Engineer: The HicA family toxin, a bacterial protein from a type II toxin-antitoxin system, shows our antibody two kinds of surface at once: oily and aromatic patches, and a rim rich in acidic side chains. How does one Fv satisfy both? Here are the sequences, with each chain numbered straight through from its first residue.

Target: MSQIAKLLEKLKRKPTPSDIPFSDVDRLLRAYGFVQRQPAGGSSHFTYTHPELTDFILTIARHGGKVKKGYVRKTVEAIERVRELYGGDLE

Starting Fv, VH then VL: VH: QVQLVQSGAEVKKPGSSVKVSCKASGYNFTNSDINWVRQAPGQGLEWMGRILIPKSSTDYNGKFKGRVTITADKSTSTAYMELSSLRSEDTAVYYCARLRISLLGFADWGQGTLVTVSS VL: DIVMTQTPLSLPVTPGEPASISCRSSKSLLYGGSVNLLYWYLQKPGQSPQLLIYQASNRASGVPDRFSGSGSGTDFTLKISRVEAEDVGVYYCAQMYGLPRTFGGGTKVEIK

Backbone model:
Amino acid sequence: MSQIAKLLEKLKRKPTPSDIPFSDVDRLLRAYGFVQRQPAGGSSHFTYTHPELTDFILTIARHGGKVKKGYVRKTVEAIERVRELYGGDLE
Amino acid sequence: QVQLVQSGAEVKKPGSSVKVSCKASGYNFTNSDINWVRQAPGQGLEWMGRILIPKSSTDYNGKFKGRVTITADKSTSTAYMELSSLRSEDTAVYYCARLRISLLGFADWGQGTLVTVSS
Amino acid sequence: DIVMTQTPLSLPVTPGEPASISCRSSKSLLYGGSVNLLYWYLQKPGQSPQLLIYQASNRASGVPDRFSGSGSGTDFTLKISRVEAEDVGVYYCAQMYGLPRTFGGGTKVEIK
């Protein structure tokens, strides 16, 4: 099982984990083809879009380098949208 | 060890149809796409369409005006491209290719299938 | 449809010399303000295309560092710092910004 697959499994556990490192969430999203939009300076909110999800926008808040469980859940939901189109087979 | 293995060369008459297969291995076929790209002799690459396999969603290059049908059989991990109403200008090598989602690009290609349309 | 224009069409090179290929798109390929959805492929004689450069500037796995991609928006360049005999073939740029996917017309690199 790849590092990305292990990370996704971790985020999918119940109850939803909290305080996940932002860098892990970012790495996971990028592995599924999400692109972080050019951030405004000083923002704690990061916006992700995907070329195949034309009207979908994901916004994730970072607090102290971490992501709270509400945004962890949103991250999993965003990845599941890509998986409904392309599946989730990673290298 | 992703592999895309295509069916063999075909010779067809104008007005007939051809169906080219692309058998996938080394990954979970149902969690991916397959794209079809053709190349006429001495010419460049032309994207024909794709299938997004989980829900069998298709997109086609309008240039082909409904002559192309792309399907997948999940039980055999095989995608198909059928081109109907063949003309001599459809003589080409036909490739299948898989998008690698982390790159958003075609990183895996089949070996190509020559289809010759002649009377 | 996004039109992709490559120059030159033919590029005879002496081994060890640099080569440069230009690709221009009819529409900006900069997605989300941060990623150019521009790709370079090499088709060696008798082979399928292979991915060289993804997202304008990143080398695909196993691609030698003599290959580099640059550019943004509508204007992109592939450079080979020192051409080797194995680099012979046709180079294609391609866009993944929209549907249909479209390719440049190709640049044939050959040893003179």

Analyst: By matching each patch with its own chemistry, and by testing replacements one design at a time against the best so far, the parent. Structures and effects alike come from computation on modelled interfaces; no experiment stands behind them, so real binding is unknown.

In the starting model, VH Ile101 sits on the target's Tyr32, Val82 and Tyr86, while VH Leu104 covers Gly33 and Pro51. VH Arg50 and VL Arg101 both form salt bridges with Glu52, and VH Arg98 and Arg100 do so with Glu91. VL Tyr31 nestles among Val35, Thr49, His50 and Pro51.

Engineer: Start with the heavy chain's rim, VH p.Asn31Ser/p.Pro54Leu. What happens?

Analyst: This design is predicted to leave binding about unchanged, so the parent stays. Asn31 packs on the target's Gly87 and Asp89. Ser31 keeps Asp89, adding a side-chain hydrogen bond to its backbone and a backbone pairing with Tyr86. Residue 54 moves from Leu85 and Tyr86 to Glu84 and Gly87. Gains and losses may simply offset each other.

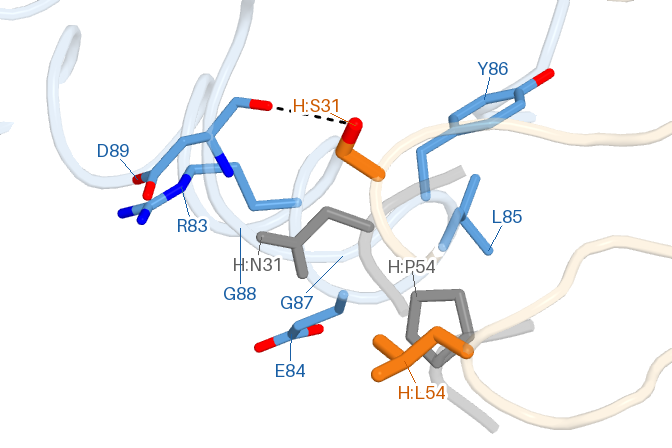
VH p.Asn31Ser/p.Pro54Leu near target Glu84, Leu85, Tyr86, Gly87 and Asp89, with old side chains in gray, new ones in orange and target residues in blue. Throughout, dashed lines are the polar contacts of just the one model drawn; the text counts only contacts that most of the models share.

Engineer: Next, two acids: VH p.Asn28Asp/p.Leu52Asp.

Analyst: The pair is predicted to impair binding severely, and the parent is kept. Asn28 had bonded through its backbone to the target's Asp89, and Leu52 had packed on Tyr86. Asp28 now only grazes Gly87, Asp52 only grazes Leu85, and the whole pose shifts. A likely reason is charge: one acid arrives near Asp89, the other replaces an oily contact. The two effects can't be separated.

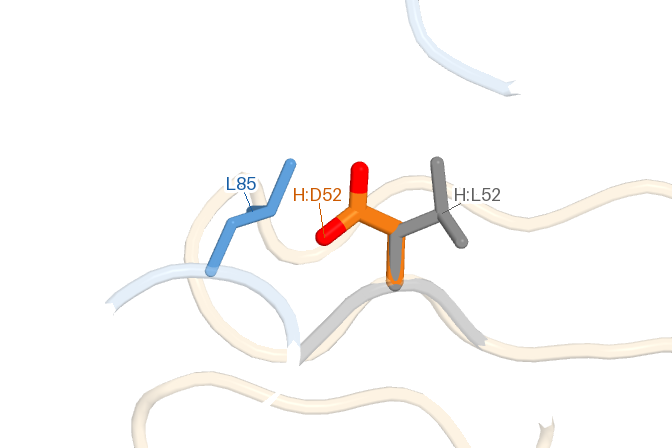
VH p.Leu52Asp beside target Leu85, with the old binder laid onto the new pose.

Engineer: What about VH p.Pro54Met with VL p.Leu37Lys?

Analyst: Binding is predicted to be strongly impaired, so this design is dropped too. In the parent, VH Pro54 touches the target's Leu85 and Tyr86, and VL Leu37 rests on Pro51. The model finds no reliable placement for the variant, which leaves no new contacts to interpret. Lysine's charge suits a proline surface poorly, but that is only a suspicion, and methionine's share is unknown.

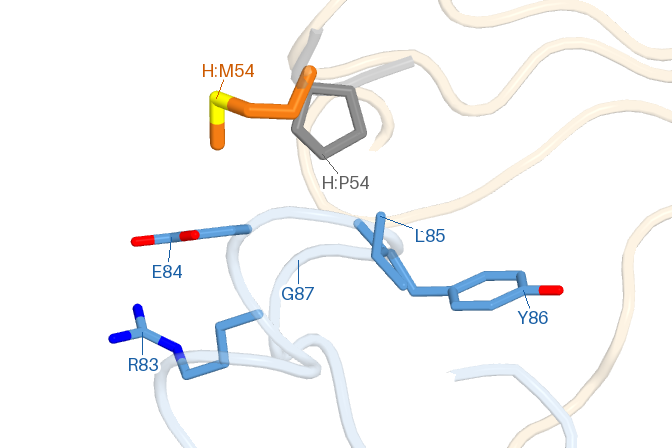
VH p.Pro54Met near target Leu85 and Tyr86, with the variant laid onto the earlier design's pose.

Engineer: And VH p.Asn31Ser again, now with VL p.Val35Lys?

Analyst: A large impairment of binding is predicted; the parent stands. Ser31 still packs on the target's Gly87 and Asp89, and Lys35 still touches Val35. What disappears is VH Arg100's packing and salt bridge with Glu91, away from both replacements. Since Ser31 was tolerated in another pairing, Lys35 is the likelier culprit, perhaps because it sets a charge against an oily valine.

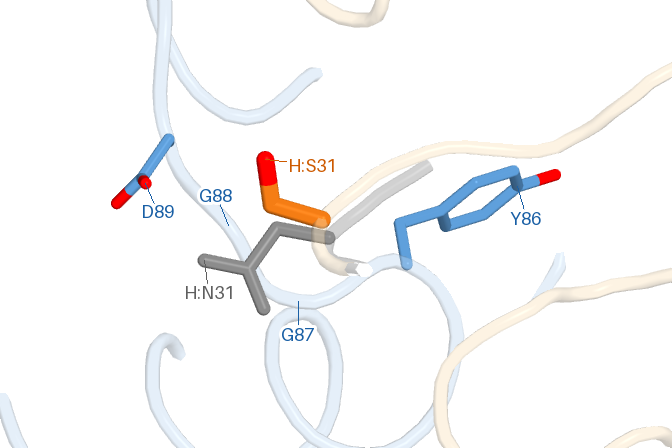
VH p.Asn31Ser near target Tyr86, Gly87, Gly88 and Asp89.

Engineer: Now a single replacement in the third heavy loop, VH p.Ser102Arg.

Analyst: It is predicted to make little difference to binding, and the parent carries on. Serine packs on the target's Ala31, and so does the much larger arginine. The position seems to tolerate a long, charged side chain without rewarding it.

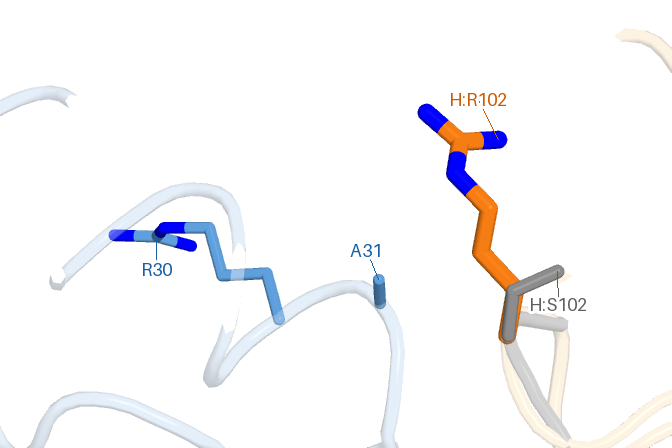
VH p.Ser102Arg beside target Arg30 and Ala31.

Engineer: One residue earlier, then: VH p.Ile101Thr.

Analyst: This replacement is predicted to impair binding plainly, so Ile101 remains in the parent. Isoleucine covers the target's Tyr32, Val82 and Tyr86; threonine gives up all three and packs on Leu90 instead. VH Leu99 picks up Tyr86, but VH Arg50 loses its hydrogen bond there. Threonine is smaller and more polar, which probably suits this oily, aromatic patch less well.

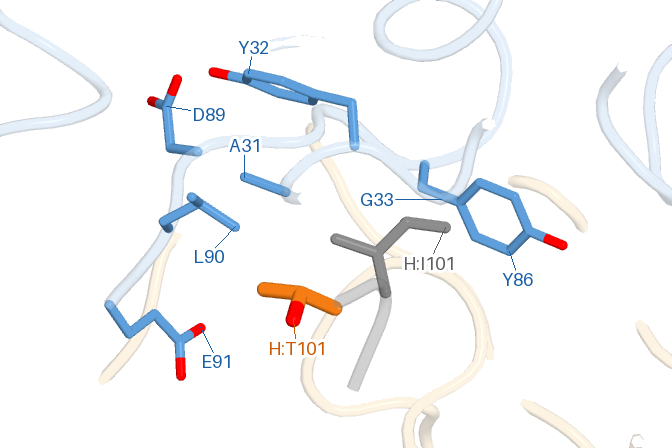
VH p.Ile101Thr near target Tyr32, Tyr86 and Leu90.

Engineer: Does a subtler change behave differently, VH p.Leu104Ile with VL p.Gly32Ser?

Analyst: The combination is predicted to impair binding, again plainly, and is not adopted. VH Leu104 had packed on the target's Gly33 and Pro51; Ile104 holds no steady contact. VL Gly32 trades its backbone pairing with Gln38 for hydrogen bonds to Arg37 and Thr49. The differently branched isoleucine may fill the spot less well, though the serine could also contribute.

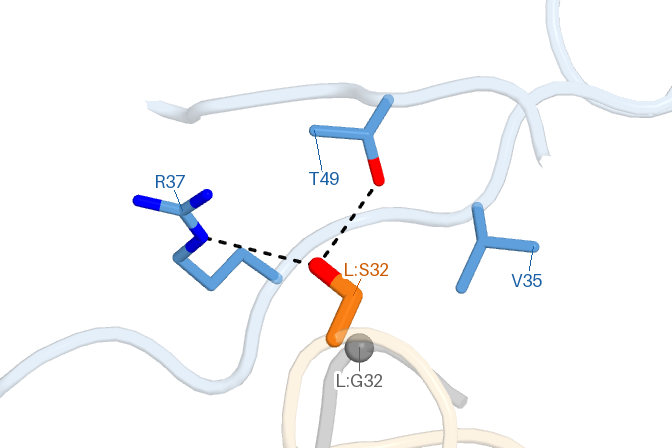
VL p.Gly32Ser near target Val35, Arg37 and Thr49.

Engineer: Back to position 31 with VH p.Asn31Asp, alongside VL p.Leu37Ile.

Analyst: Here binding is predicted to be badly impaired, and the parent is unchanged. Asp31 keeps the target's Gly87 but loses Asp89, while VL Ile37 loses its hold on Pro51. Like charges at Asp31 and Asp89 offer a plausible reason, but the pairing hides how much each replacement costs.

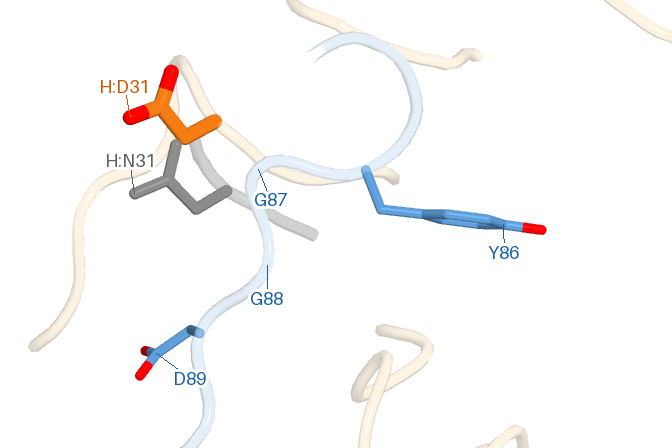
VH p.Asn31Asp near target Tyr86, Gly87, Gly88 and Asp89.

Engineer: Try VH p.Tyr27His/p.Ser32Thr.

Analyst: This design is predicted to improve binding, and it becomes the new parent, carrying His27 and Thr32. The contacts don't say why. Tyr27 had only brushed the target's Asp89, and His27 has no steady contact. Thr32 keeps serine's backbone pairing with Tyr86, while VH Arg100 actually loses its packing on Glu91. Credit belongs to the pair, not to either residue.

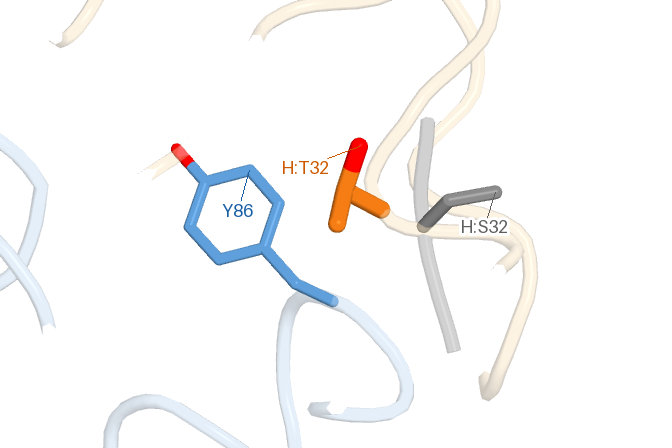
VH p.Ser32Thr beside target Tyr86.

Engineer: On that parent, remove two arginines: VH p.Arg50Gly with VL p.Arg101Gly.

Analyst: The double replacement is predicted to impair binding drastically, so both arginines stay. Each forms a salt bridge with the target's Glu52, and glycine has no side chain with which to replace it. Losing both positive charges is a reasonable explanation, though the model gives no dependable pose to confirm it.

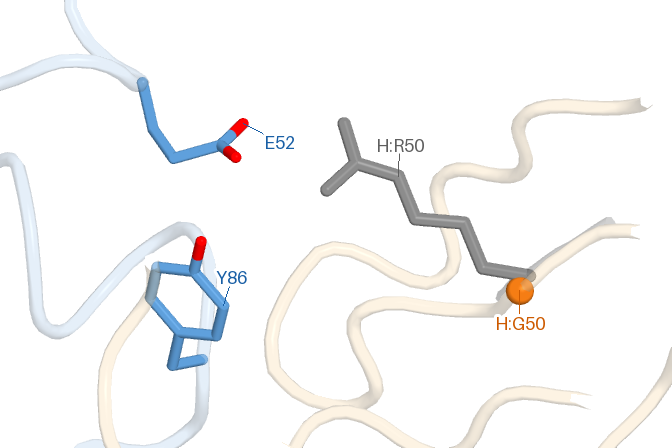
VH p.Arg50Gly near target Glu52 and Tyr86, with the variant laid onto the earlier design's pose.

Engineer: What does an added ring do in VL p.Leu99Phe?

Analyst: Practically nothing: binding is predicted to stay level, and the parent is retained. Leu99 has no steady contact, and Phe99 merely skims the target's Glu52. Elsewhere, the VH Asn31 side chain bonds to the backbone of Gly88, and VL Gly32 pairs with Gln38, yet no overall gain is predicted. An aromatic ring has little to grip at an acid's edge.

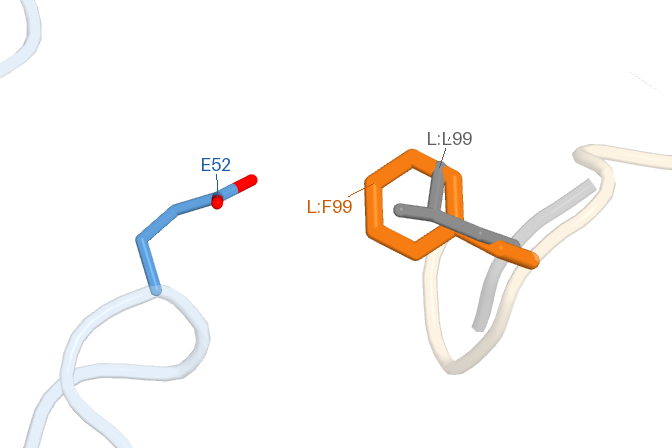
VL p.Leu99Phe beside target Glu52.

Engineer: And a long side chain where there was none, VL p.Gly33Lys?

Analyst: It is predicted to impair binding heavily, and glycine is kept. Lys33 does pack on the target's Gln38, which glycine barely met. But the neighboring VL Ser34 loses its side-chain hydrogen bond to the backbone of Gln36. Lysine's bulk probably disturbs a close fit.

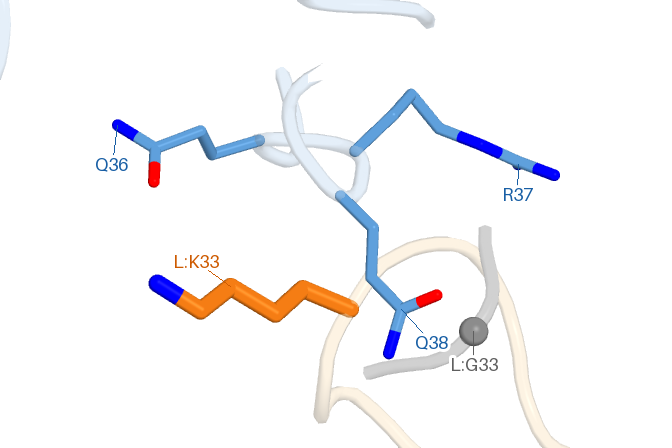
VL p.Gly33Lys near target Gln36, Arg37 and Gln38.

Engineer: Return to VH 102, this time trimming it: p.Ser102Ala.

Analyst: That small cut is predicted to impair binding by a wide margin; Ser102 stays. Alanine only skims the target's Arg30, Ala31 and Gly33, VH Leu104 lets go of Gly33 and Pro51, and VL Ser34 loses Gln36. Because arginine was tolerated here in the earlier parent, a polar side chain may matter more than size, but the contacts don't prove it.

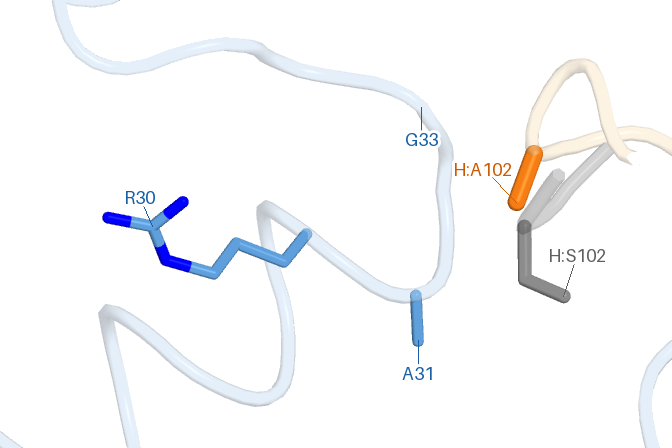
VH p.Ser102Ala near target Arg30, Ala31 and Gly33.

Engineer: Now keep the charge but change its carrier, VH p.Arg50Lys.

Analyst: This replacement is predicted to improve binding, and Lys50 joins His27 and Thr32 in the parent. The salt bridge with the target's Glu52 survives. VH Asn31 gains contacts with Glu84 and Gly87, while Thr32 loses its pairing with Tyr86, and Ile101 loses Tyr32. Lysine's slimmer head may let the loops settle differently while preserving the charge match.

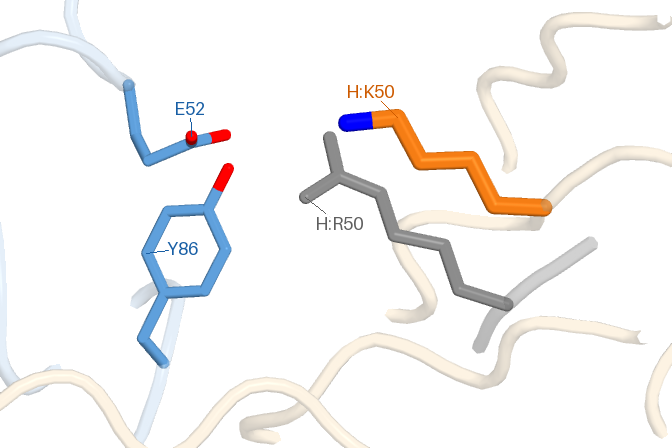
VH p.Arg50Lys near target Glu52 and Tyr86.

Engineer: With that parent, what of VH p.Leu104Phe and VL p.Arg101Ser?

Analyst: Binding is predicted to be greatly impaired, so the parent holds. Phe104 keeps the target's Pro51 and adds Glu52 but leaves Gly33; VL Ser101 loses the salt bridge with Glu52. The pose shifts, and VH Asn31 drops its contacts with Glu84 and Gly87. Losing a positive charge beside Glu52 is a likely factor, but phenylalanine's bulk may be another.

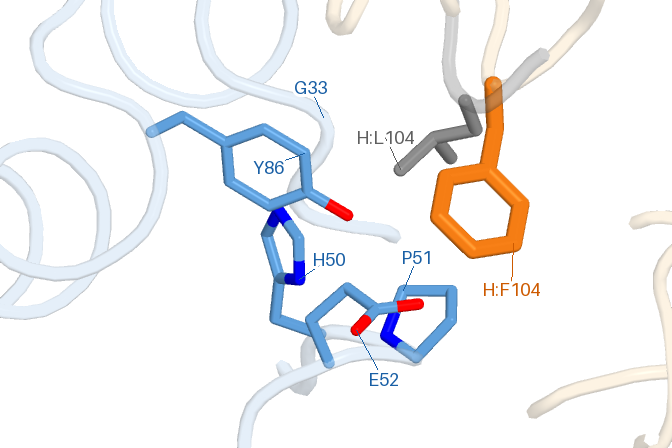
VH p.Leu104Phe near target Gly33, Pro51 and Glu52.

Engineer: Which design stands best overall?

Analyst: The one carrying VH p.Tyr27His/p.Ser32Thr/p.Arg50Lys, with the starting VL. It is predicted to bind better than the starting Fv.

Best design, VH then VL: VH: QVQLVQSGAEVKKPGSSVKVSCKASGHNFTNTDINWVRQAPGQGLEWMGKILIPKSSTDYNGKFKGRVTITADKSTSTAYMELSSLRSEDTAVYYCARLRISLLGFADWGQGTLVTVSS VL: DIVMTQTPLSLPVTPGEPASISCRSSKSLLYGGSVNLLYWYLQKPGQSPQLLIYQASNRASGVPDRFSGSGSGTDFTLKISRVEAEDVGVYYCAQMYGLPRTFGGGTKVEIK

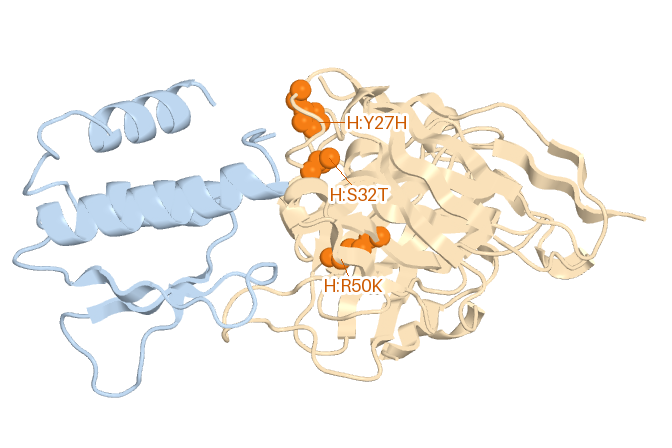
The whole complex, with the target in pale blue, the binder in pale orange and the side chains that differ from the start as orange spheres.

Engineer: So what does this target want from a binder?

Analyst: The predictions favor positive charge facing Glu52. At VH 50 both arginine and lysine form the salt bridge, with lysine preferred; VL Arg101 forms another, and both designs that removed it fared badly, though always alongside a second change.

They also favor oily side chains over the target's oily and aromatic patches. VH Ile101 is the clearest case, since threonine alone did harm. Leucine looks best at VH 104, and nonpolar residues look sensible at VL 35 and 37, but those lessons rest on paired changes. VL Tyr31 makes many contacts and was never varied.

Near Asp89, asparagine at VH 31 serves well and serine seems tolerable. Avoid aspartate there, and at VH 28 and 52, with the caution that each was tested only in a pair. Keep VH 102 polar rather than alanine, and leave VL 33 as glycine. Finally, His27 with Thr32 is worth keeping as a pair, even though the contacts don't reveal why it helps.